# Substitutions in a minibinder against a MaoC family dehydratase

The binder covers a mostly helical patch on a MaoC family dehydratase from Labrys, where alanines and leucines lie among charged side chains. All structures and binding outcomes here are computational predictions, not measurements, and only experiments could confirm them.

Target: MKYFEDLAIGDIDEIGAFTFSAESIKRFARDYDPQRFHVDEAAAEASLYGGLIASGWQVAAIWMKLMVAHQETEVARAKLLGKPVVKLGPSPGFRNMVWAKPVRPGDTLRYSVEITAKKESASRPEWGIVSMLSSALNQHGEQAFKFDGVVFWERRA

Starting binder: NYLLEIAKKLLSKKSYKKFKKAFKKFAKLPKKGMDEKGMKKQGEKLVKYVRKLNKDGKLDVEKFKRDLSVYIEIVFAKNN

Predicted structure:
Amino acid sequence: MKYFEDLAIGDIDEIGAFTFSAESIKRFARDYDPQRFHVDEAAAEASLYGGLIASGWQVAAIWMKLMVAHQETEVARAKLLGKPVVKLGPSPGFRNMVWAKPVRPGDTLRYSVEITAKKESASRPEWGIVSMLSSALNQHGEQAFKFDGVVFWERRA
Amino acid sequence: NYLLEIAKKLLSKKSYKKFKKAFKKFAKLPKKGMDEKGMKKQGEKLVKYVRKLNKDGKLDVEKFKRDLSVYIEIVFAKNN
């Protein structure tokens, strides 16, 4: 993981992929988004969706799961190479979240994060402020999910 | 080594000693001619052993598996 100064606008990290099974979709939905077309294959088939689809919130939750695992991998890489661990600070939120395409059983989403802007923090000079576009493409190269995020990023001391 | 540090913190003293011995044998495999595919296969066996040693459940075995994959990647990247 690079320090703030070393980030280039347009840098892309692929943070992982996830294949949505029918069972995974239903299990998430039963707990967190129990709309009929997310939990019941027969009801979903009869619906306007024409079959089971994943909750948009599952698609977002998988992004967070993969991001955490990716960050843990980068910490381990730094430690194994004897390099400093670059810290990320809080994220105040997200904007422009879009679920552009349904996600169906058997679909694989590949998640990535692109650096879209960076600026120094006037109030906290040890941090930079990094804007990122998070997105997921399905197995056909179609974008199913995106949002804009901001995170504090450690600067070189 | 980071993997040894994590195991020392999170496994019992007895389990850590067993892990350390197994990891040292594992780490020598590239010197003995093991390729990356073979190393990944032996890594799976090491993960299974760590799961058995993790009696208290304090070690996150899935995270260990990912960290071990990074270790293997680094070992074979240095040879290119």

The 80-residue binder meets this patch through its first and fourth helices. Every substitution is in the binder and is made on the current lead, initially the starting design.

## Leu3Arg + Lys63Tyr + Val70Thr + Tyr71Gln

Q: Leu3 grazes target Leu80, Lys63 meets target Glu72, Val70 rests on target Arg77 and Leu80, and Tyr71 on that same leucine. Would you expect these substitutions to help the binder engage?

A: No, they should hinder it greatly, and no reliable binding arrangement emerges. Three neighbors of target Leu80 become more polar, a plausible cost, though no single change can be blamed.

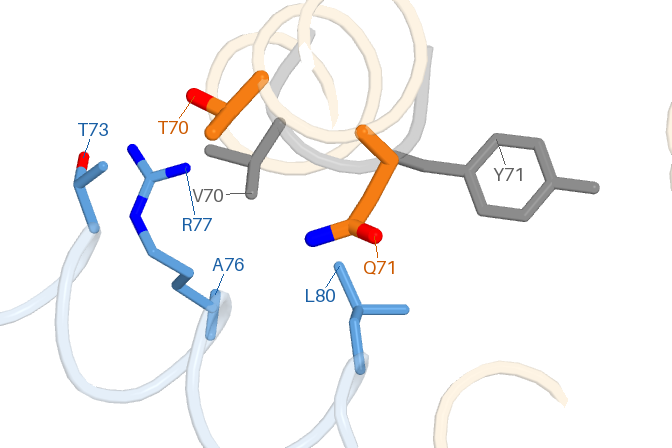
Val70Thr + Tyr71Gln overlaid on the earlier pose near target Thr73, Ala76, Arg77 and Leu80, with old side chains gray, new ones orange and target residues blue. Dashes in these pictures mark polar contacts in a single prediction; some don't hold up in repeat predictions, and the text doesn't count them.

## Asp67Glu + Tyr71Phe + Glu73His + Ile74Leu

Q: Asp67 touches target Ala76, Glu73 forms a salt bridge with target Arg77, Tyr71 contacts target Leu80, and Ile74 covers target Leu80 and Leu81. Suppose all four were replaced. Would binding be poorer?

A: Yes, much poorer by prediction, with no dependable placement. Histidine cannot supply the negative charge of the salt bridge, but the three conservative changes may also matter.

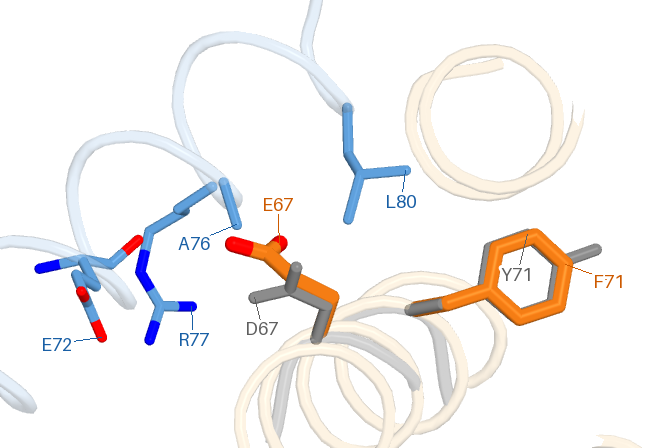
Asp67Glu + Tyr71Phe overlaid on the earlier pose near target Glu72, Ala76, Arg77 and Leu80.

## Lys63Leu

Q: Lys63 lies against target Glu72. Would the leucine mutant be preferred over the current lead?

A: No, the lead is predicted to bind better, and the mutant's position is uncertain. In this setting, losing a positive charge beside the glutamate may cost more than leucine returns.

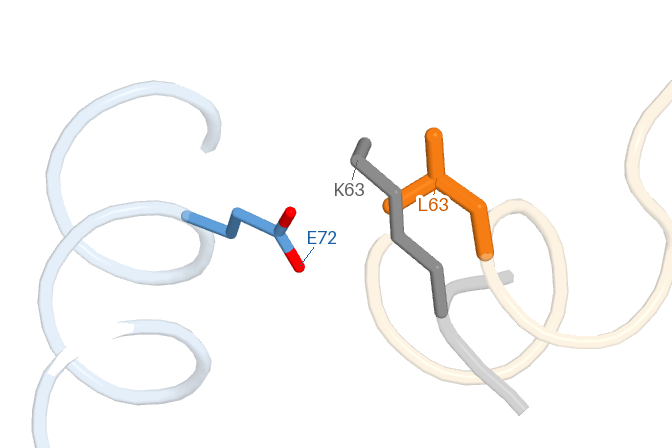
Lys63Leu beside target Glu72.

## Tyr2Gln

Q: Tyr2 spans target Ala76, Lys79 and Leu80. Would you expect glutamine to help here?

A: No, it should hinder engagement severely, leaving no convincing complex. Glutamine probably cannot replace the ring's broad cover of these nonpolar surfaces, including the lysine's hydrocarbon stem.

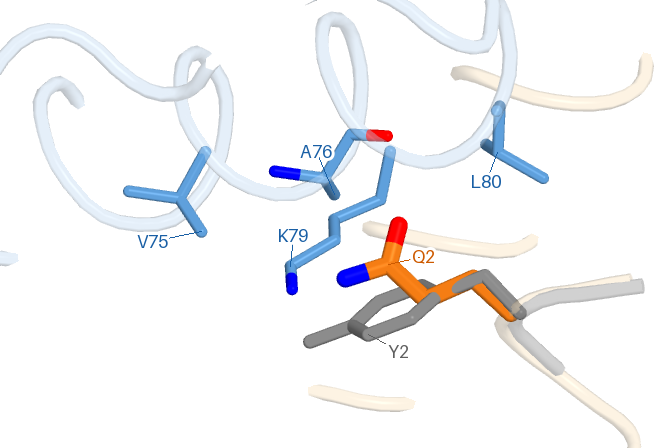
Tyr2Gln overlaid on the earlier pose near target Val75, Ala76, Lys79 and Leu80.

## Asn1Met + Ile6Val + Lys63Gln + Phe76Met

Q: Asn1 brushes target Leu80 and Lys63 meets target Glu72, while Ile6 and Phe76 make no lasting target contact. With these substitutions, would the binder become poorer?

A: Yes, predicted binding weakens and no placement is trustworthy. Losing the charge at binder position 63 may again contribute, as could altered packing within the binder.

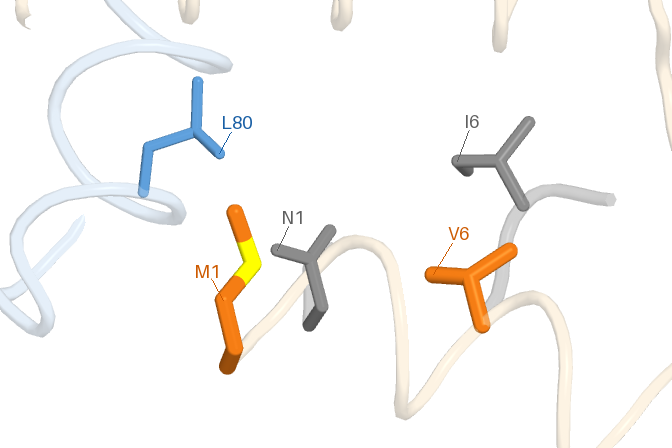
Asn1Met + Ile6Val, with target Leu80.

## Arg66Lys

Q: Arg66 leans on target Ala69 and forms a salt bridge with target Glu72. Would lysine be preferred?

A: No, the current lead is expected to bind far better, and the mutant finds no clear position. Charge is preserved, so arginine's reach and its flat, hydrogen-bonding tip probably matter.

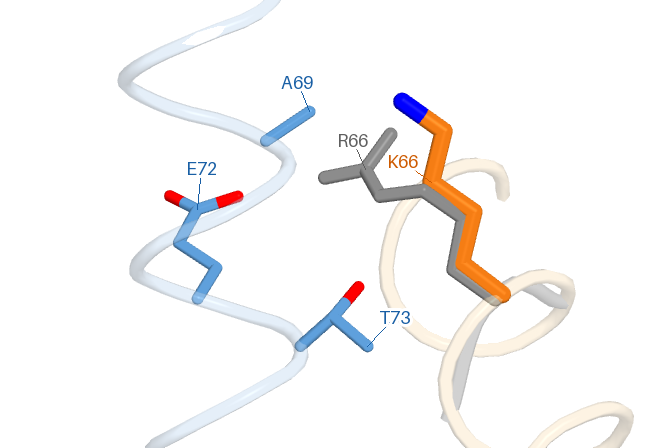
Arg66Lys overlaid on the earlier pose near target Ala69, Glu72 and Thr73.

## Asp67Phe

Q: Asp67 touches target Ala76. Would you expect phenylalanine to help the binder engage?

A: Yes, it should help, and this mutant becomes the current lead. The ring contacts target Glu72, Thr73 and Ala76, while binder Lys63 gains a salt bridge with Glu72. Phenylalanine likely covers more of the helix while removing a negative charge near the glutamate.

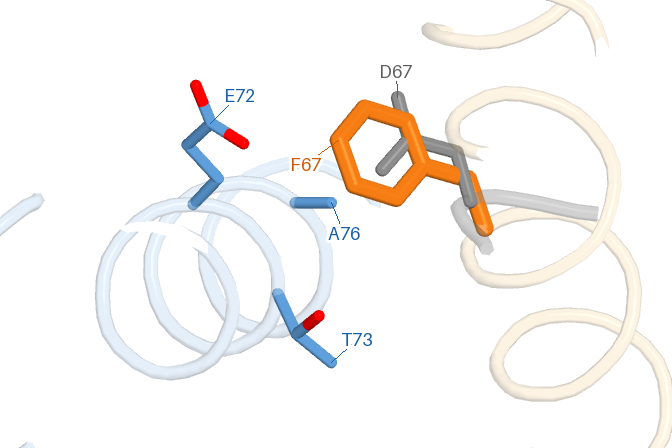
Asp67Phe with target Glu72, Thr73 and Ala76.

## Ser15Asn

Q: Ser15, in the binder's second helix, has no regular target contact. Suppose it were asparagine. Would binding suffer?

A: No, it is predicted to be about as good, and the lead keeps serine. Asparagine also stays clear of the target, which fits the neutral result.

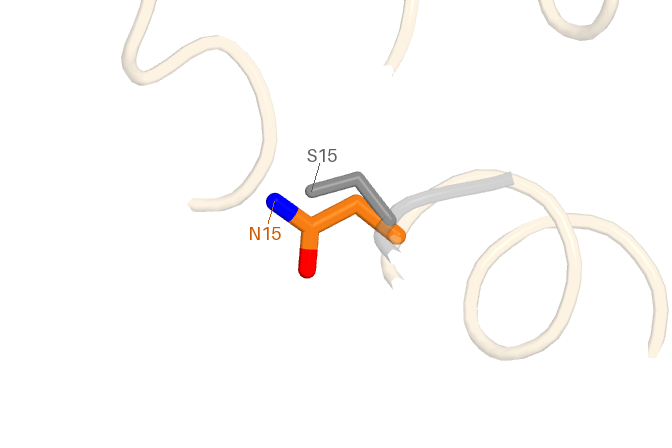
Ser15Asn, with no target residue close enough to draw.

## Lys63Leu + Asn79His

Q: Lys63 now pairs with target Glu72, and Asn79 makes no lasting target contact. Would this double mutant be preferred?

A: Yes, it is predicted to bind better and becomes the current lead. Leu63 nestles against target Ala69 and Glu72, while His79 stays off the target. Binder Arg66 trades its Glu72 salt bridge for a hydrogen bond to the backbone of target Ile15, and binder Val70 loses touch with target Leu80.

Lys63Leu alone was unfavorable earlier. The neighboring Phe67 may now give leucine a nonpolar partner, although a contribution from His79 cannot be excluded.

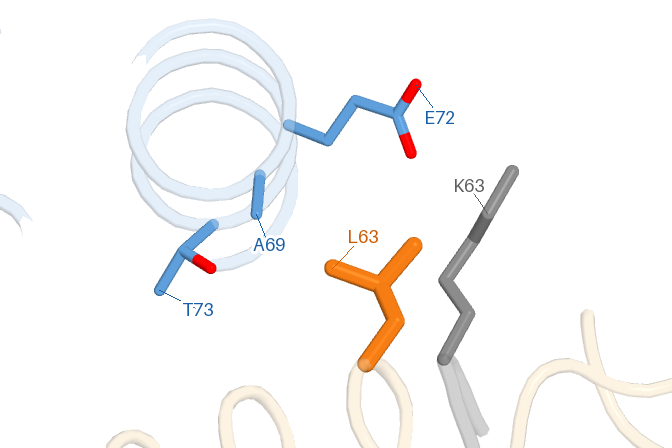
Lys63Leu with target Ala69, Glu72 and Thr73.

## Lys9Glu

Q: Lys9, in the first helix, has no persistent target contact. Would you expect glutamate to help?

A: No, it should hinder engagement greatly, and the complex becomes uncertain. The contacts do not explain this; the charge reversal might disturb the binder itself.

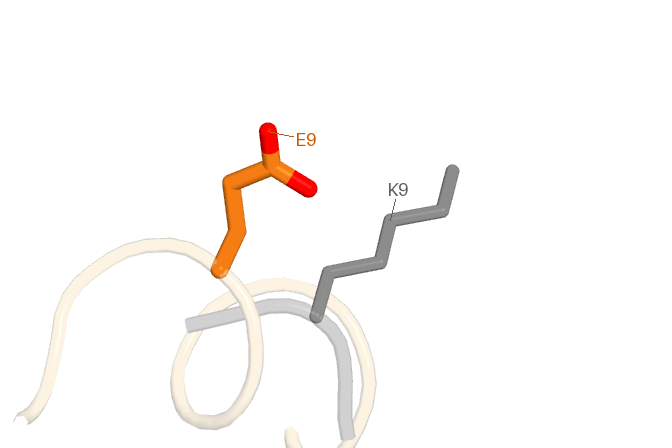
Lys9Glu, with no target residue close enough to draw.

## Asn1Trp + Arg66Tyr + Val70Glu + Glu73Gln

Q: Asn1 skims target Leu80, Arg66 engages target Ile15 and Ala69, and Val70 and Glu73 both meet target Arg77. Suppose all four changed. Would this be a poorer binder?

A: Yes, far poorer in the model, with no credible placement. Removing arginine's hydrogen-bonding tip and Glu73's charge while putting an acid in a nonpolar contact offers several possible causes.

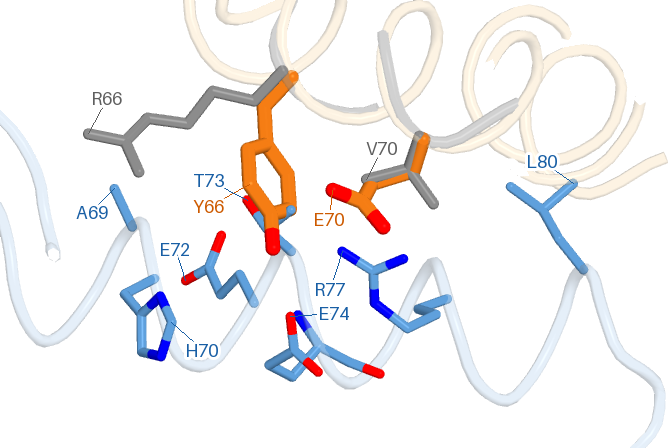
Arg66Tyr + Val70Glu overlaid on the earlier pose near target Ala69, Glu72, Thr73, Arg77 and Leu80.

## Ser12Thr

Q: Ser12 sits in a binder loop without a stable target contact. Would threonine be preferred?

A: No, neither is predicted to bind appreciably better, so serine stays. Threonine gains no contact, and the loop apparently tolerates its extra methyl group.

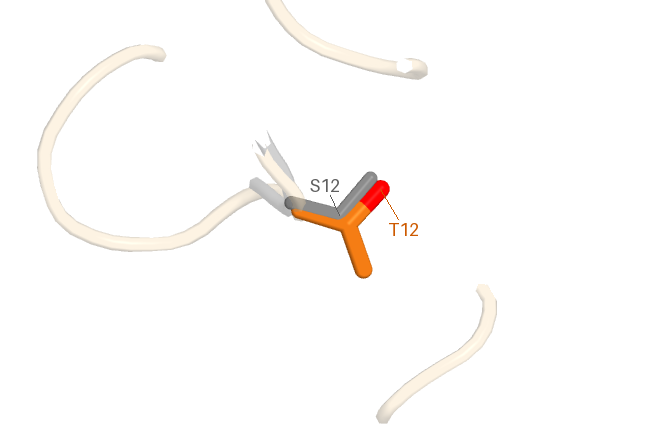
Ser12Thr, with no target residue close enough to draw.

## Ile6Val + Leu10Lys + Lys40Arg + Ser69Ala

Q: These residues lie in the binder's first, third and fourth helices, and none consistently touches the target. Would you expect the substitutions to help?

A: Yes, they should, and this mutant becomes the current lead. The new side chains make no lasting target contact either, so the interface offers no explanation. Alanine's preference for helices might steady the binder, but no substitution can be credited individually.

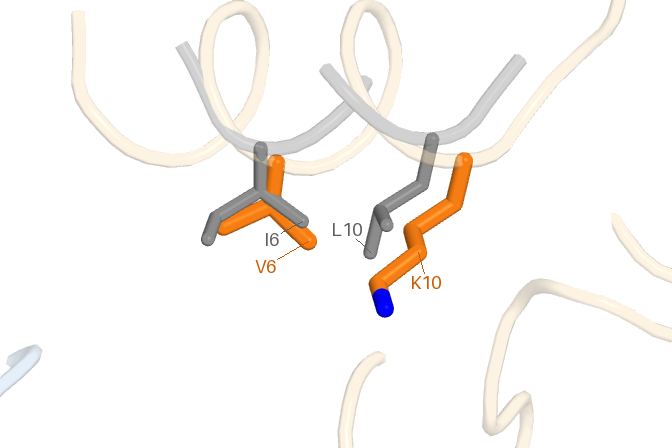
Ile6Val + Leu10Lys, with no target residue close enough to draw.

## Lys65Arg

Q: Lys65, in the fourth helix, has no sustained target contact. Suppose it were arginine. Would binding be poorer?

A: Yes, it is computed to be much poorer. Arginine makes no sustained contact either, yet the binder shifts on the target, for reasons the contacts leave unclear.

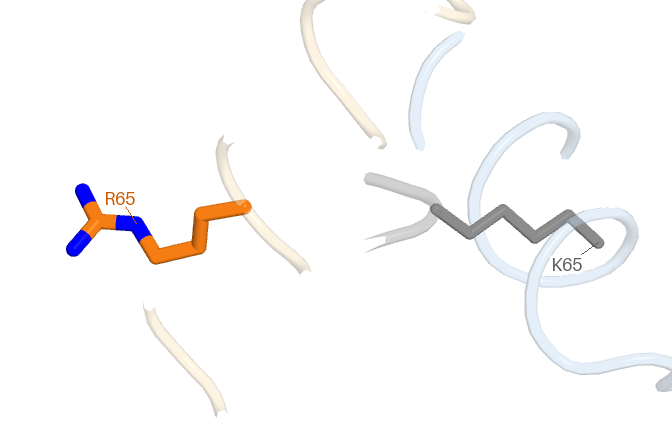
Lys65Arg, with the old binder overlaid on the new pose and no target residue close enough to draw.

## Tyr2Glu + Leu63Glu + Phe67Arg + Ile74Gln

Q: Together, Tyr2, Leu63, Phe67 and Ile74 cover the target helix from Ala69 to Leu81. Would this mutant be preferred over the current lead?

A: No, the lead is predicted to bind far better, and the mutant cannot be placed reliably. Four largely nonpolar contacts become charged or polar, and Glu63 may also repel target Glu72.

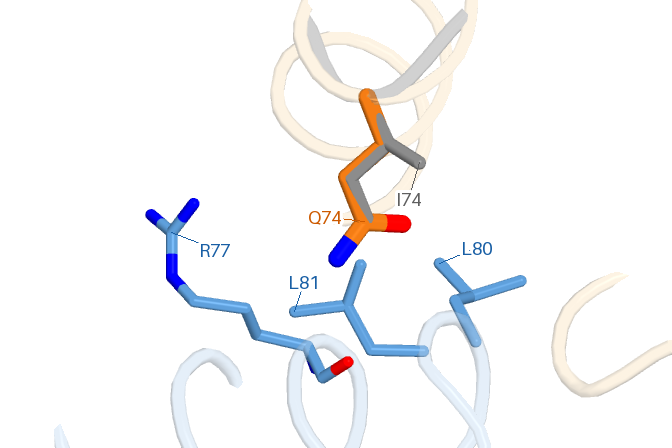
Ile74Gln overlaid on the earlier pose near target Arg77, Leu80 and Leu81.

## Asn1Arg + Tyr2Pro

Q: Asn1 lightly touches target Leu80, and Tyr2 covers target Ala76, Lys79 and Leu80. Would you expect these substitutions to help?

A: No, they should hinder engagement greatly, with no well-defined complex. Losing the aromatic ring is the likely cause, consistent with Tyr2Gln, though Arg1 may contribute.

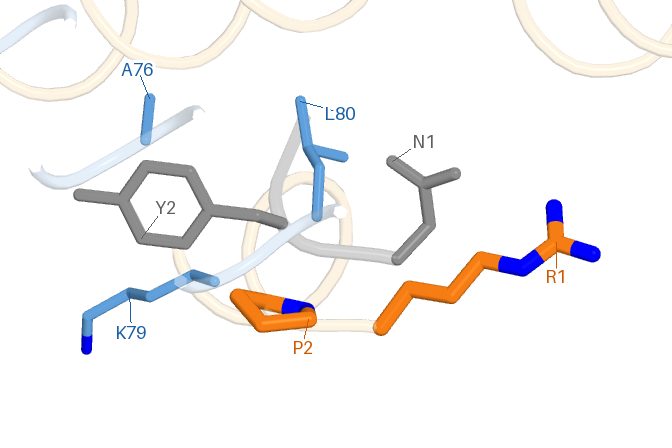
Asn1Arg + Tyr2Pro overlaid on the earlier pose near target Ala76, Lys79 and Leu80.

## What this target wants from a binder

The best design carries Ile6Val + Leu10Lys + Lys40Arg + Lys63Leu + Asp67Phe + Ser69Ala + Asn79His. It is predicted to bind far better than the start, with a confidently modelled interface.

Final binder: NYLLEVAKKKLSKKSYKKFKKAFKKFAKLPKKGMDEKGMRKQGEKLVKYVRKLNKDGKLDVELFKRFLAVYIEIVFAKHN

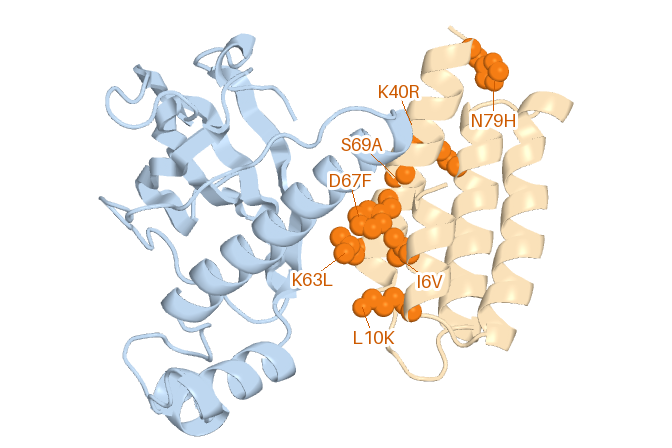
The final complex, with the target pale blue, the binder pale orange and side chains that differ from the start as orange spheres.

The predictions favor nonpolar cover along the target helix. The clearest evidence is for aromatic rings: binder Tyr2 over target Ala76, Lys79 and Leu80, and binder Phe67 over target Glu72, Thr73 and Ala76. Binder Leu63 adds contact with target Ala69 and Glu72, but is favored only in designs containing Phe67 and His79. Binder Val70 meets target Arg77, Tyr71 meets target Leu80, and Ile74 meets target Leu80 and Leu81, although none is tested alone.

Two charged residues complete the modelled interface. Binder Arg66 hydrogen-bonds to the backbone of target Ile15 and touches target Ala69 and Thr73, while binder Glu73 pairs with target Arg77.

The predictions disfavor losing the Tyr2 ring, swapping Arg66 for lysine, and making several nonpolar contacts polar at once. They also warn against Lys9Glu and Lys65Arg, which are costly even though neither position steadily touches the target.